The target is a bacterial GST N-terminal domain-containing protein.

Target sequence: MAATLYSIPPSHPALAAKLMLRRVGLEHRVIELPPGLHAAVVRARGFERGTVPALVIDGRRVQGSRAISRHLDELFPGVLFPTEPGQRARVAEAEEWGEREFQPVPRRIFRWILARDPEARAELARESKLPFAGLQARTTAPIARKFATAVGASEEQVRRDIATLPEQLERVDACIADGTIGGEEPNAADFQIATTVHALMRFPQLRPLIEGRPAADLARRVVGEPREVPVRVPDEWVDGART

Starting binder sequence: DIDEEIEKALDKIEKFMSKSGNKDYAAFLAGQAILFRELVKKLSKQGLMDDPNFRKKFFSPFYEELKSISKYYK

In silico complex, binder last:
């Protein structure tokens, strides 16, 4: 069974897909693509959209972290989802919320920052192992604005994302407390949610909102220690969320 | 011929640069030409450039994307 995953370095949903492939024990290769140019490659490979994660397995194309988890469950039953129907339904619901409501949050925040901060764009280039990080930083602001617009990363939306983050983290903590996620063996919802928490912990101003929670322990156990990125939002956006 | 396709793509990028009149867009395109060469090397190592259908589907959408971005440089 041959599998190739297309990814970009900052993508936490692509990270979730990588972790799921490892969890089911499927031999695969990962092709890391330059952010911005990745869409052309992904579409040329026959995918309907230019987004990652994009998985090719035995000639079949599966795109998106939740679609990938479902396809891997078909191939490896009982690994990413429990077999008991009630437990399975809870995991599926948590994964769906994680993909629909939670996963976009660090993406919107990061893209809003990238649109305004050349140092953040240079760091993205270095993390992506692209040459000439300074040139990338100077020349890509209009593209960064386009990408922020494409995901609805307005100032208003990002302020709301940060303000509602404590409520979302309470939901993650509740899912851990009721056993839906956080068990010995990570399930699909674990990977979906933990990679989002991990991505949020990479923001120095957001990390203090997460430290000490069961969600932080989950992210470290499932994903690993988050490495902070030198990015900022206005302090007043975060001050309102700390209470 | 892969080398010939690459040079045609770089020629198109150069034409976009020369027709633009916008120095920021031209600098962006110069950076993209560098990234394009590196990307093609990576895709070749992965065997993707051996597939004529992949090459056909890759080069055309790439040009369209670069052209569409010009409107964000004013």
């Amino acid at each position: 069974m041959a599998a190739t995953l297309y990814s970009i370095p900052p993508s936490h949903p692509a990270l979730a897909a990588k972790l799921m492939l490892r969890r089911v024990g499927l031999e695969h290769r990962v092709i890391e693509l330059p952010p911005g140019l990745h869409a052309a490659v992904v579409r040329a490979r026959g995918f309907e959209r230019g987004t990652v994660p994009a998985l090719v397995i035995d000639g079949r194309r599966v795109q998106g972290s939740r679609a990938i988890s479902r396809h891997l469950d078909e191939l490896f039953p009982g690994v990413l989802f429990p077999t008991e129907p009630g437990q399975r339904a809870r995991v599926a619901e948590a994964e769906e919320w994680g993909e629909r409501e939670f996963q976009p949050v660090p993406r919107r925040i990061f893209r809003w920052i990238l649109a305004r901060d050349p140092e953040a764009r240079a760091e993205l280039a270095r993390e992506s192992k692209l040459p000439f990080a300074g040139l990338q930083a100077r020349t890509t602001a209009p593209i960064a604005r386009k990408f922020a617009t494409a995901v609805g990363a307005s100032e208003e939306q990002v302020r709301r994302d940060i303000a509602t983050l404590p409520e979302q983290l309470e939901r993650v903590d509740a899912c851990i407390a009721d056993g839906t996620i956080g068990g010995e063996e990570p399930n699909a919802a674990d990977f979906q949610i933990a990679t989002t928490v991990h991505a949020l912990m990479r923001f120095p101003q957001l990390r203090p909102l997460i430290e000490g929670r069961p969600a932080a322990d989950l992210a470290r156990r499932v994903v690993g220690e988050p490495r902070e990125v030198p990015v900022r939002v206005p302090d007043e956006w975060v001050d309102g969320a700390r209470t | 011929d892969i080398d010939e396709e690459i040079e045609k793509a770089l020629d198109k990028i150069e034409k976009f640069m020369s027709k633009s009149g916008n120095k920021d867009y031209a600098a962006f395109l110069a950076g993209q030409a560098i990234l394009f060469r590196e990307l093609v090397k990576k895709l070749s190592k992965q065997g993707l450039m051996d597939d004529p259908n992949f090459r056909k589907k890759f080069f055309s959408p790439f040009y369209e994307e670069l052209k569409s971005i010009s409107k964000y440089y004013k």

All structures and binding effects described here are inferred by computation, not observed in experiments.

## Step 1

How does F28D/E38Q/Y73F affect the starting binder?

Result: It is predicted to be deleterious and is dropped. In helix 2, D28 trades a ring lying against target T139, T140 and I143 for a salt bridge to R138, while Q38 moves closer to P131. F73, lacking a hydroxyl, loses the hydrogen bond to the T139 backbone. New polar contacts, including two hydrogen bonds elsewhere, apparently do not repay the losses.

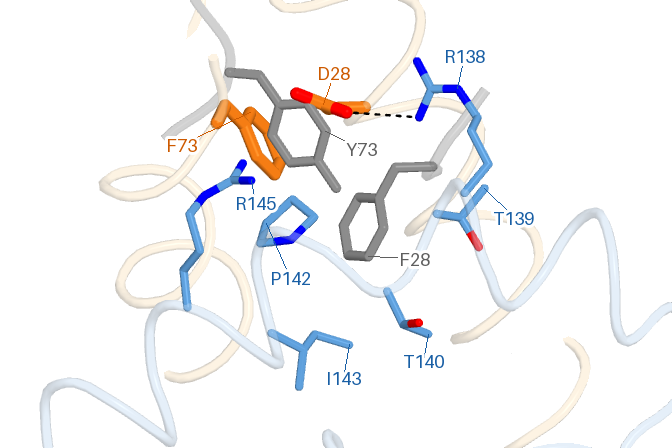
F28D and Y73F near target R138, T139, P142 and I143, with old side chains gray, new ones orange and target residues blue. In every panel, a dashed line is a polar contact in that particular model; the text follows the consensus of the predictions, so the two can differ.

## Step 2

What follows from F28Y/L35V/L39Y, all in binder helix 2?

Result: The modelled interface deteriorates sharply, so the starting binder remains the working design. Shorter V35 keeps target P131 but loses L37, L130 and Q136. Y28 loses T139, while Y39 adds L33. Leucine's reach may matter at 35, though the mutations are not tested separately.

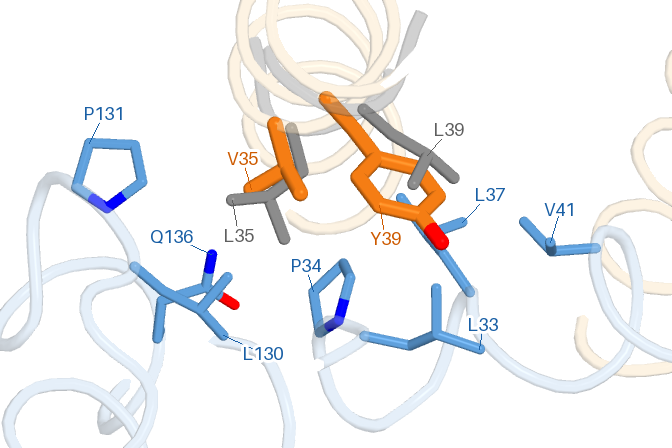
L39Y and L35V with target L33, L37, L130, P131 and Q136.

## Step 3

What does G31L/Y72L do?

Result: The pair is predicted to be neutral and is not kept. Binder L31 adds a side chain against target F132 and Q136, and L72 in helix 3 adds I143 to its contacts with P142 and K146. Binder L35 loses L37 and L130, which may offset these gains.

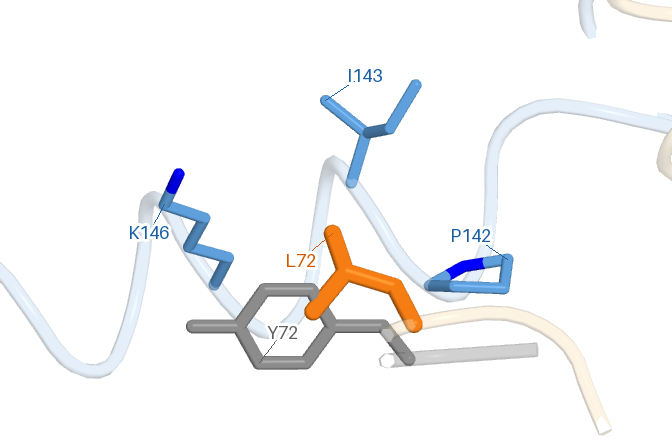
Y72L beside target P142, I143 and K146.

## Step 4

How does I34L/Q46R/L48Q fare?

Result: This binder is predicted to bind far worse and is discarded. L34 still meets target F132. At the end of helix 2, R46 replaces glutamine's hydrogen bonds to target R29 with one to the V30 backbone. Loop residue Q48 gains hydrogen bonds to Y6 and R45. Losing the R29 bonds and placing a positive charge near target arginines may both be costly.

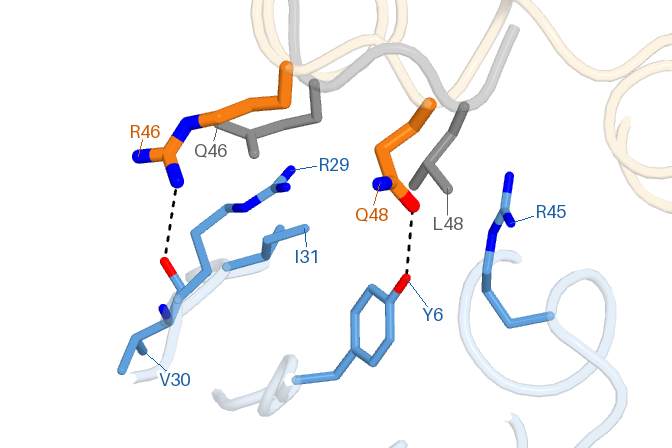
L48Q and Q46R among target Y6, R29, V30 and R45.

## Step 5

What is the effect of P61F/Y72L in binder helix 3?

Result: The modelled interface improves, and this becomes the working design. P61 had no stable contact, whereas F61 lies across target A40, R43 and A44. L72 again adds I143, and binder E64 gains a salt bridge to R43. A ring can cover the small alanines, and removing proline may steady the helix, but neither mutation is tested alone.

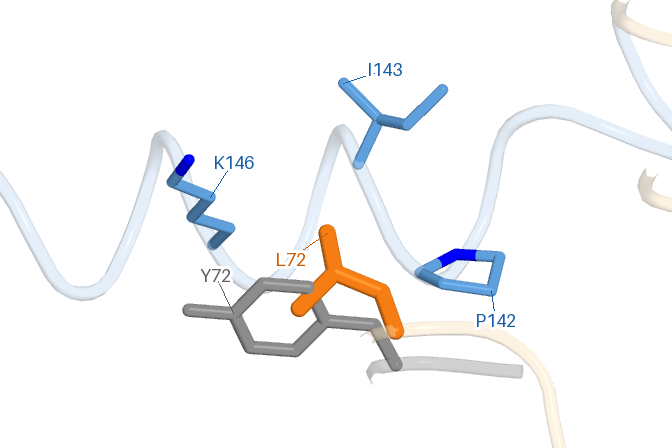
Y72L with target P142, I143 and K146.

## Step 6

How does the working design respond to F54P/F62L?

Result: The variant is inferior by the score and is dropped. Binder F54 covered target V41, A44 and R45, and F62 rested on L37. Both replacements only graze the target. Smaller side chains probably leave this surface exposed, and proline may disturb helix 3.

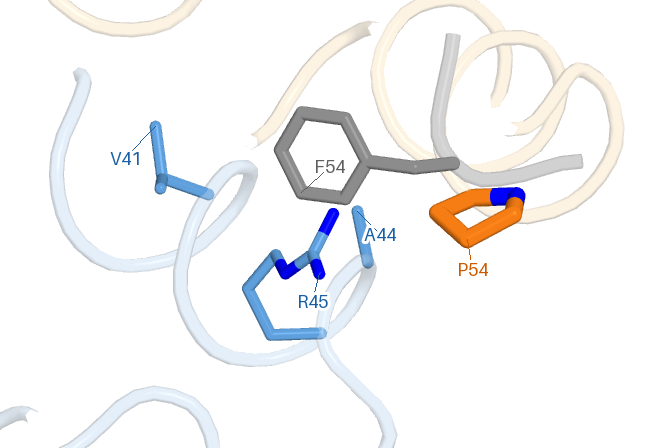
F54P facing target V41, A44 and R45.

## Step 7

What about K42I/Q46M/L48S, around the end of binder helix 2?

Result: Binding is predicted to be worse, so none is kept. Nonpolar I42 and M46 lose the hydrogen bonds to the target's E32 backbone and R29. S48 trades leucine's contacts with Y6 and R45 for a hydrogen bond to R45. The target's strands seem to favor polar partners at 42 and 46.

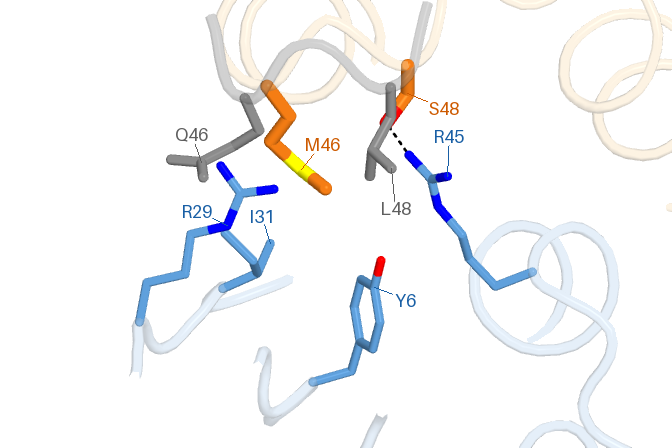
Q46M and L48S near target Y6, R29, I31 and R45.

## Step 8

How does Q46H/F61Y/L66V compare?

Result: The score is about level, and the working design stands. Binder H46 preserves the hydrogen bonds to target R29, and Y61 covers the same residues as phenylalanine. Neither residue at 66 steadily touches the target. Preserved interactions plausibly explain the tie.

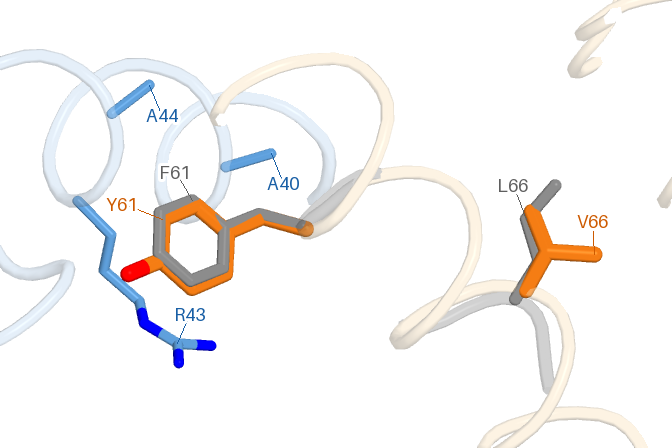
F61Y and L66V, with target A40, R43 and A44.

## Step 9

What happens with F28K/I34W/F58I?

Result: The set is predicted to be strongly deleterious and is discarded. Binder K28 touches target T139 instead of T140 and I143, and W34 keeps F132 but loses P131. I58 retains A40 and V41 and adds A44. The salt bridge from binder E64 also disappears. Lysine probably suits the surface around I143 poorly, though the cost cannot be apportioned.

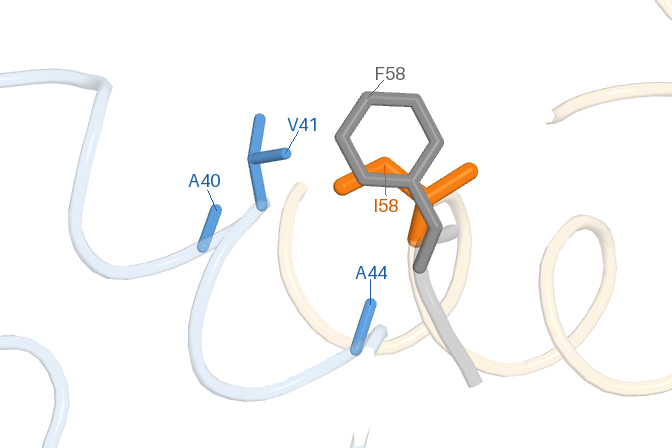
F58I against target A40, V41 and A44.

## Step 10

What comes of F54D/E64D in binder helix 3?

Result: The modelled interface deteriorates, and the pair is dropped. D54 forms a salt bridge with target R45 but gives up the ring's cover of V41 and A44. Shorter D64 no longer reaches R43. As in step 1, a salt bridge seems a poor substitute for aromatic packing.

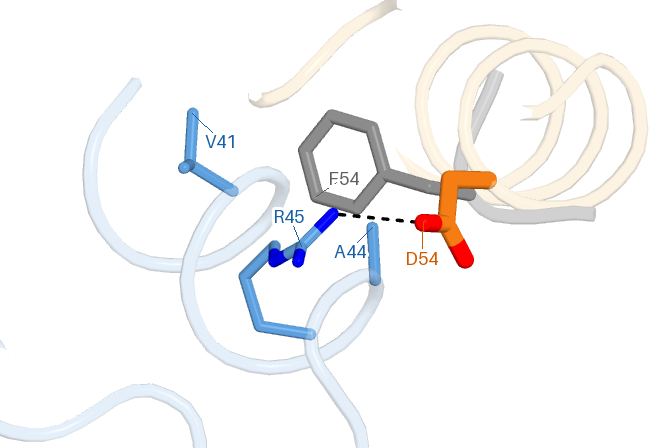
F54D near target V41, A44 and R45.

## Step 11

How does the binder fare with F58L/S68Y/Y73W?

Result: It is predicted to bind worse, leaving the working design unchanged. L58 keeps target A40 and V41, and Y68 gains contact with K146. W73 stays against T139 and P142 but loses the backbone hydrogen bond, which may matter. Binder E64 also loses R43, and L72 loses I143.

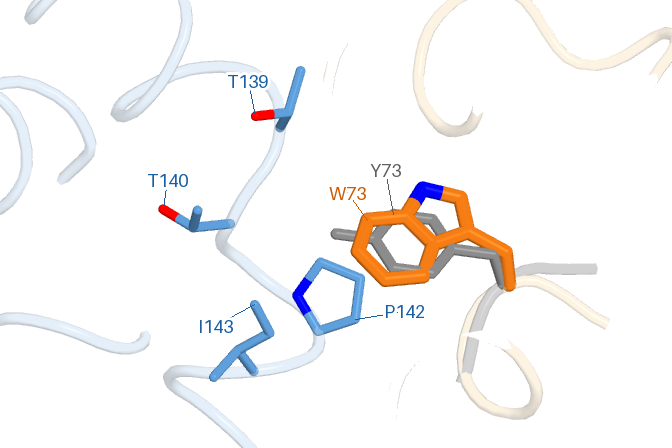
W73, from Y73W, beside target T139 and P142.

## Step 12

What does E38Q/K42Q/I69Y do?

Result: The trio is predicted to be beneficial and becomes the working design. Binder Q38 gains contact with target P131, Q42 preserves the hydrogen bond to the E32 backbone, and Y69 meets I143 as isoleucine did. Such modest contact changes do not clearly explain the gain, and E38Q also appeared in unsuccessful step 1.

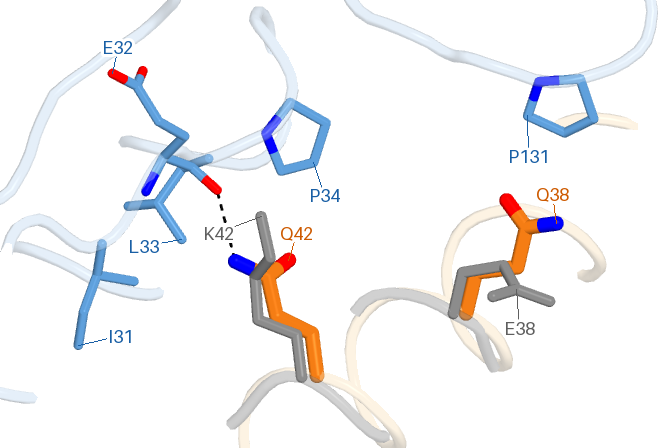
K42Q and E38Q near target E32, P34 and P131.

## Step 13

What follows from A27H/F58V/Y69I?

Result: This variant is inferior by the score and is set aside. Binder H27 gains firmer contact with target L135, and I69 still touches I143. Small V58 loses A40 and V41, meeting only A44. Lost coverage may contribute, although earlier replacements at 58 kept those contacts and also belonged to inferior variants.

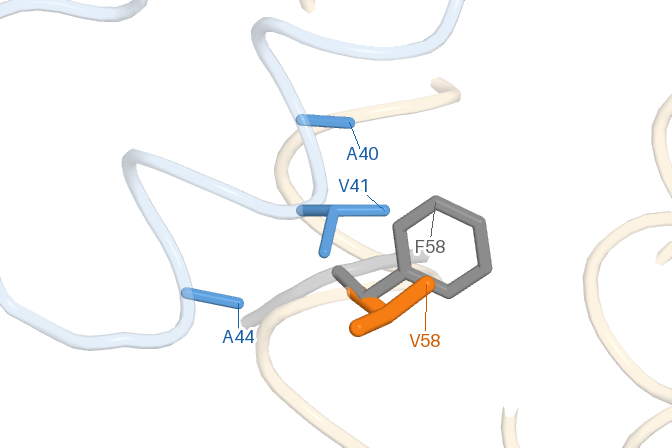
F58V facing target A40, V41 and A44.

## Step 14

How does A27I/G31L in binder helix 2 compare?

Result: Predicted binding is essentially unchanged, so neither is kept. Alanine and glycine only brushed the target, whereas I27 rests on T139 and L31 on F132, L135 and Q136. Extra contact here brings no evident reward.

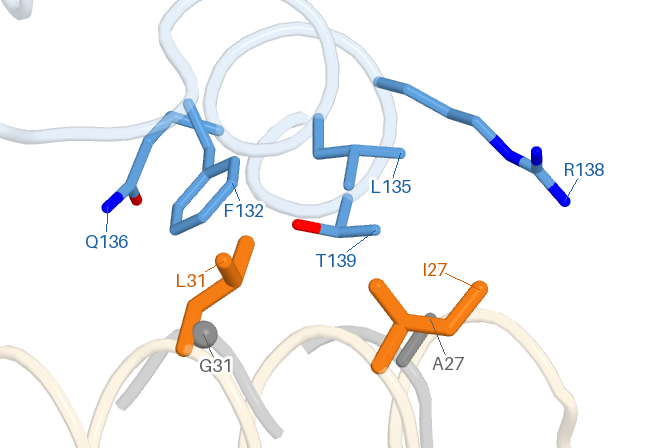
G31L and A27I along target F132, L135, Q136 and T139.

## Step 15

What is the effect of G31L/E65D?

Result: The modelled interface neither improves nor deteriorates, and the working design stays. Binder L31 repeats its contacts. In helix 3, E65 only skimmed target G36, A39 and A40, while D65 forms a salt bridge with R43. Competition from water may limit that bridge's value.

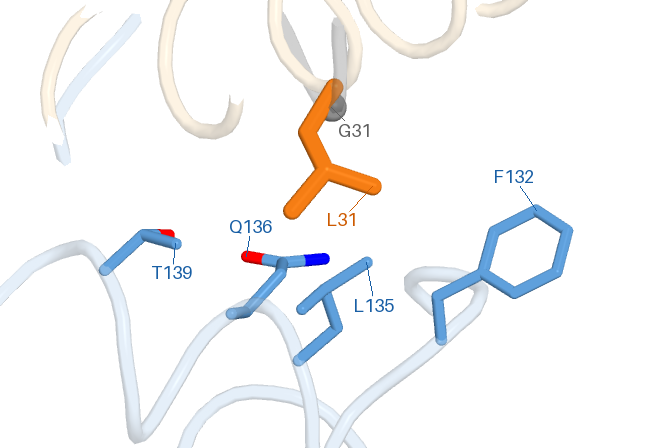
G31L beside target F132, L135 and Q136.

## Step 16

What about G31L/L35M/Q46H?

Result: The combination is predicted to be neutral and is not adopted. Binder L31 sits as before. M35 keeps target L37, L130 and P131, unlike valine in step 2, and H46 again hydrogen-bonds to R29. Both appear to be adequate substitutes.

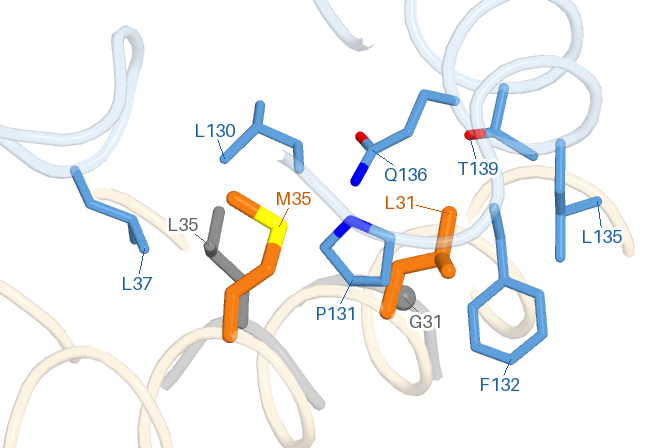
L35M and G31L with target L37, L130, P131, F132 and L135.

## Step 17

How does E14A/A26K/E65D fare?

Result: It scores about the same and is not retained. Binder positions 14, in helix 1, and 26, in helix 2, have no stable target contact before or after. D65 again pairs with target R43 without evident benefit.

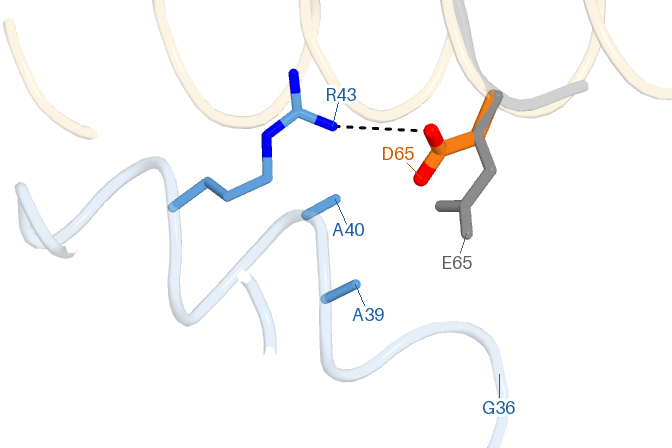
E65D near target G36, A39, A40 and R43.

## The resulting design

The best design, from step 12, carries E38Q/K42Q/P61F/I69Y/Y72L. It is far superior to the start by the score, and its interface is predicted with confidence.

Final binder sequence: DIDEEIEKALDKIEKFMSKSGNKDYAAFLAGQAILFRQLVKQLSKQGLMDDPNFRKKFFSFFYEELKSYSKLYK

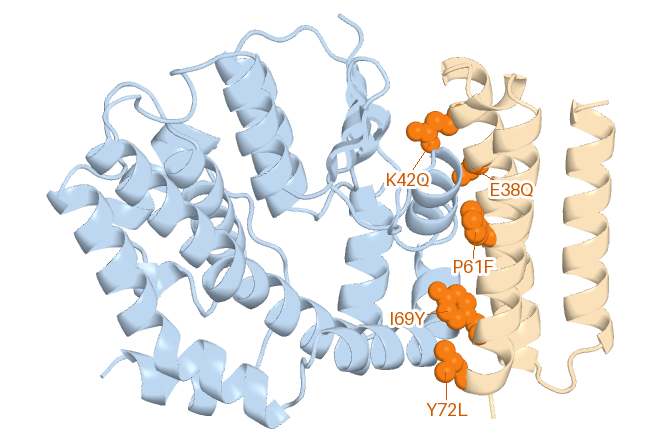
The final complex, with the target pale blue, the binder pale orange and side chains that differ from the start as orange spheres.

## What this target wants

The predictions favor large hydrophobic side chains over the target helix spanning L37 to R45: binder L39, L43, F54, F58 and F62, plus phenylalanine or tyrosine at 61. Binder I34 meets target F132, and leucine or methionine at 35 reaches L37, L130 and P131. F28, Y69 and L72 gather around target I143.

Hydrogen bonds are favored at the edges: glutamine or lysine at 42 for the target's E32 backbone, glutamine or histidine at 46 for R29, and tyrosine at 73 for the T139 backbone.

The predictions disfavor charges in place of F28 or F54, smaller side chains at 35, 54, 58 or 62, and loss of those hydrogen bonds. Extra bulk at 31 and a salt bridge from 65 bring no computed gain. Because every step combines mutations, these preferences for individual positions remain inferences.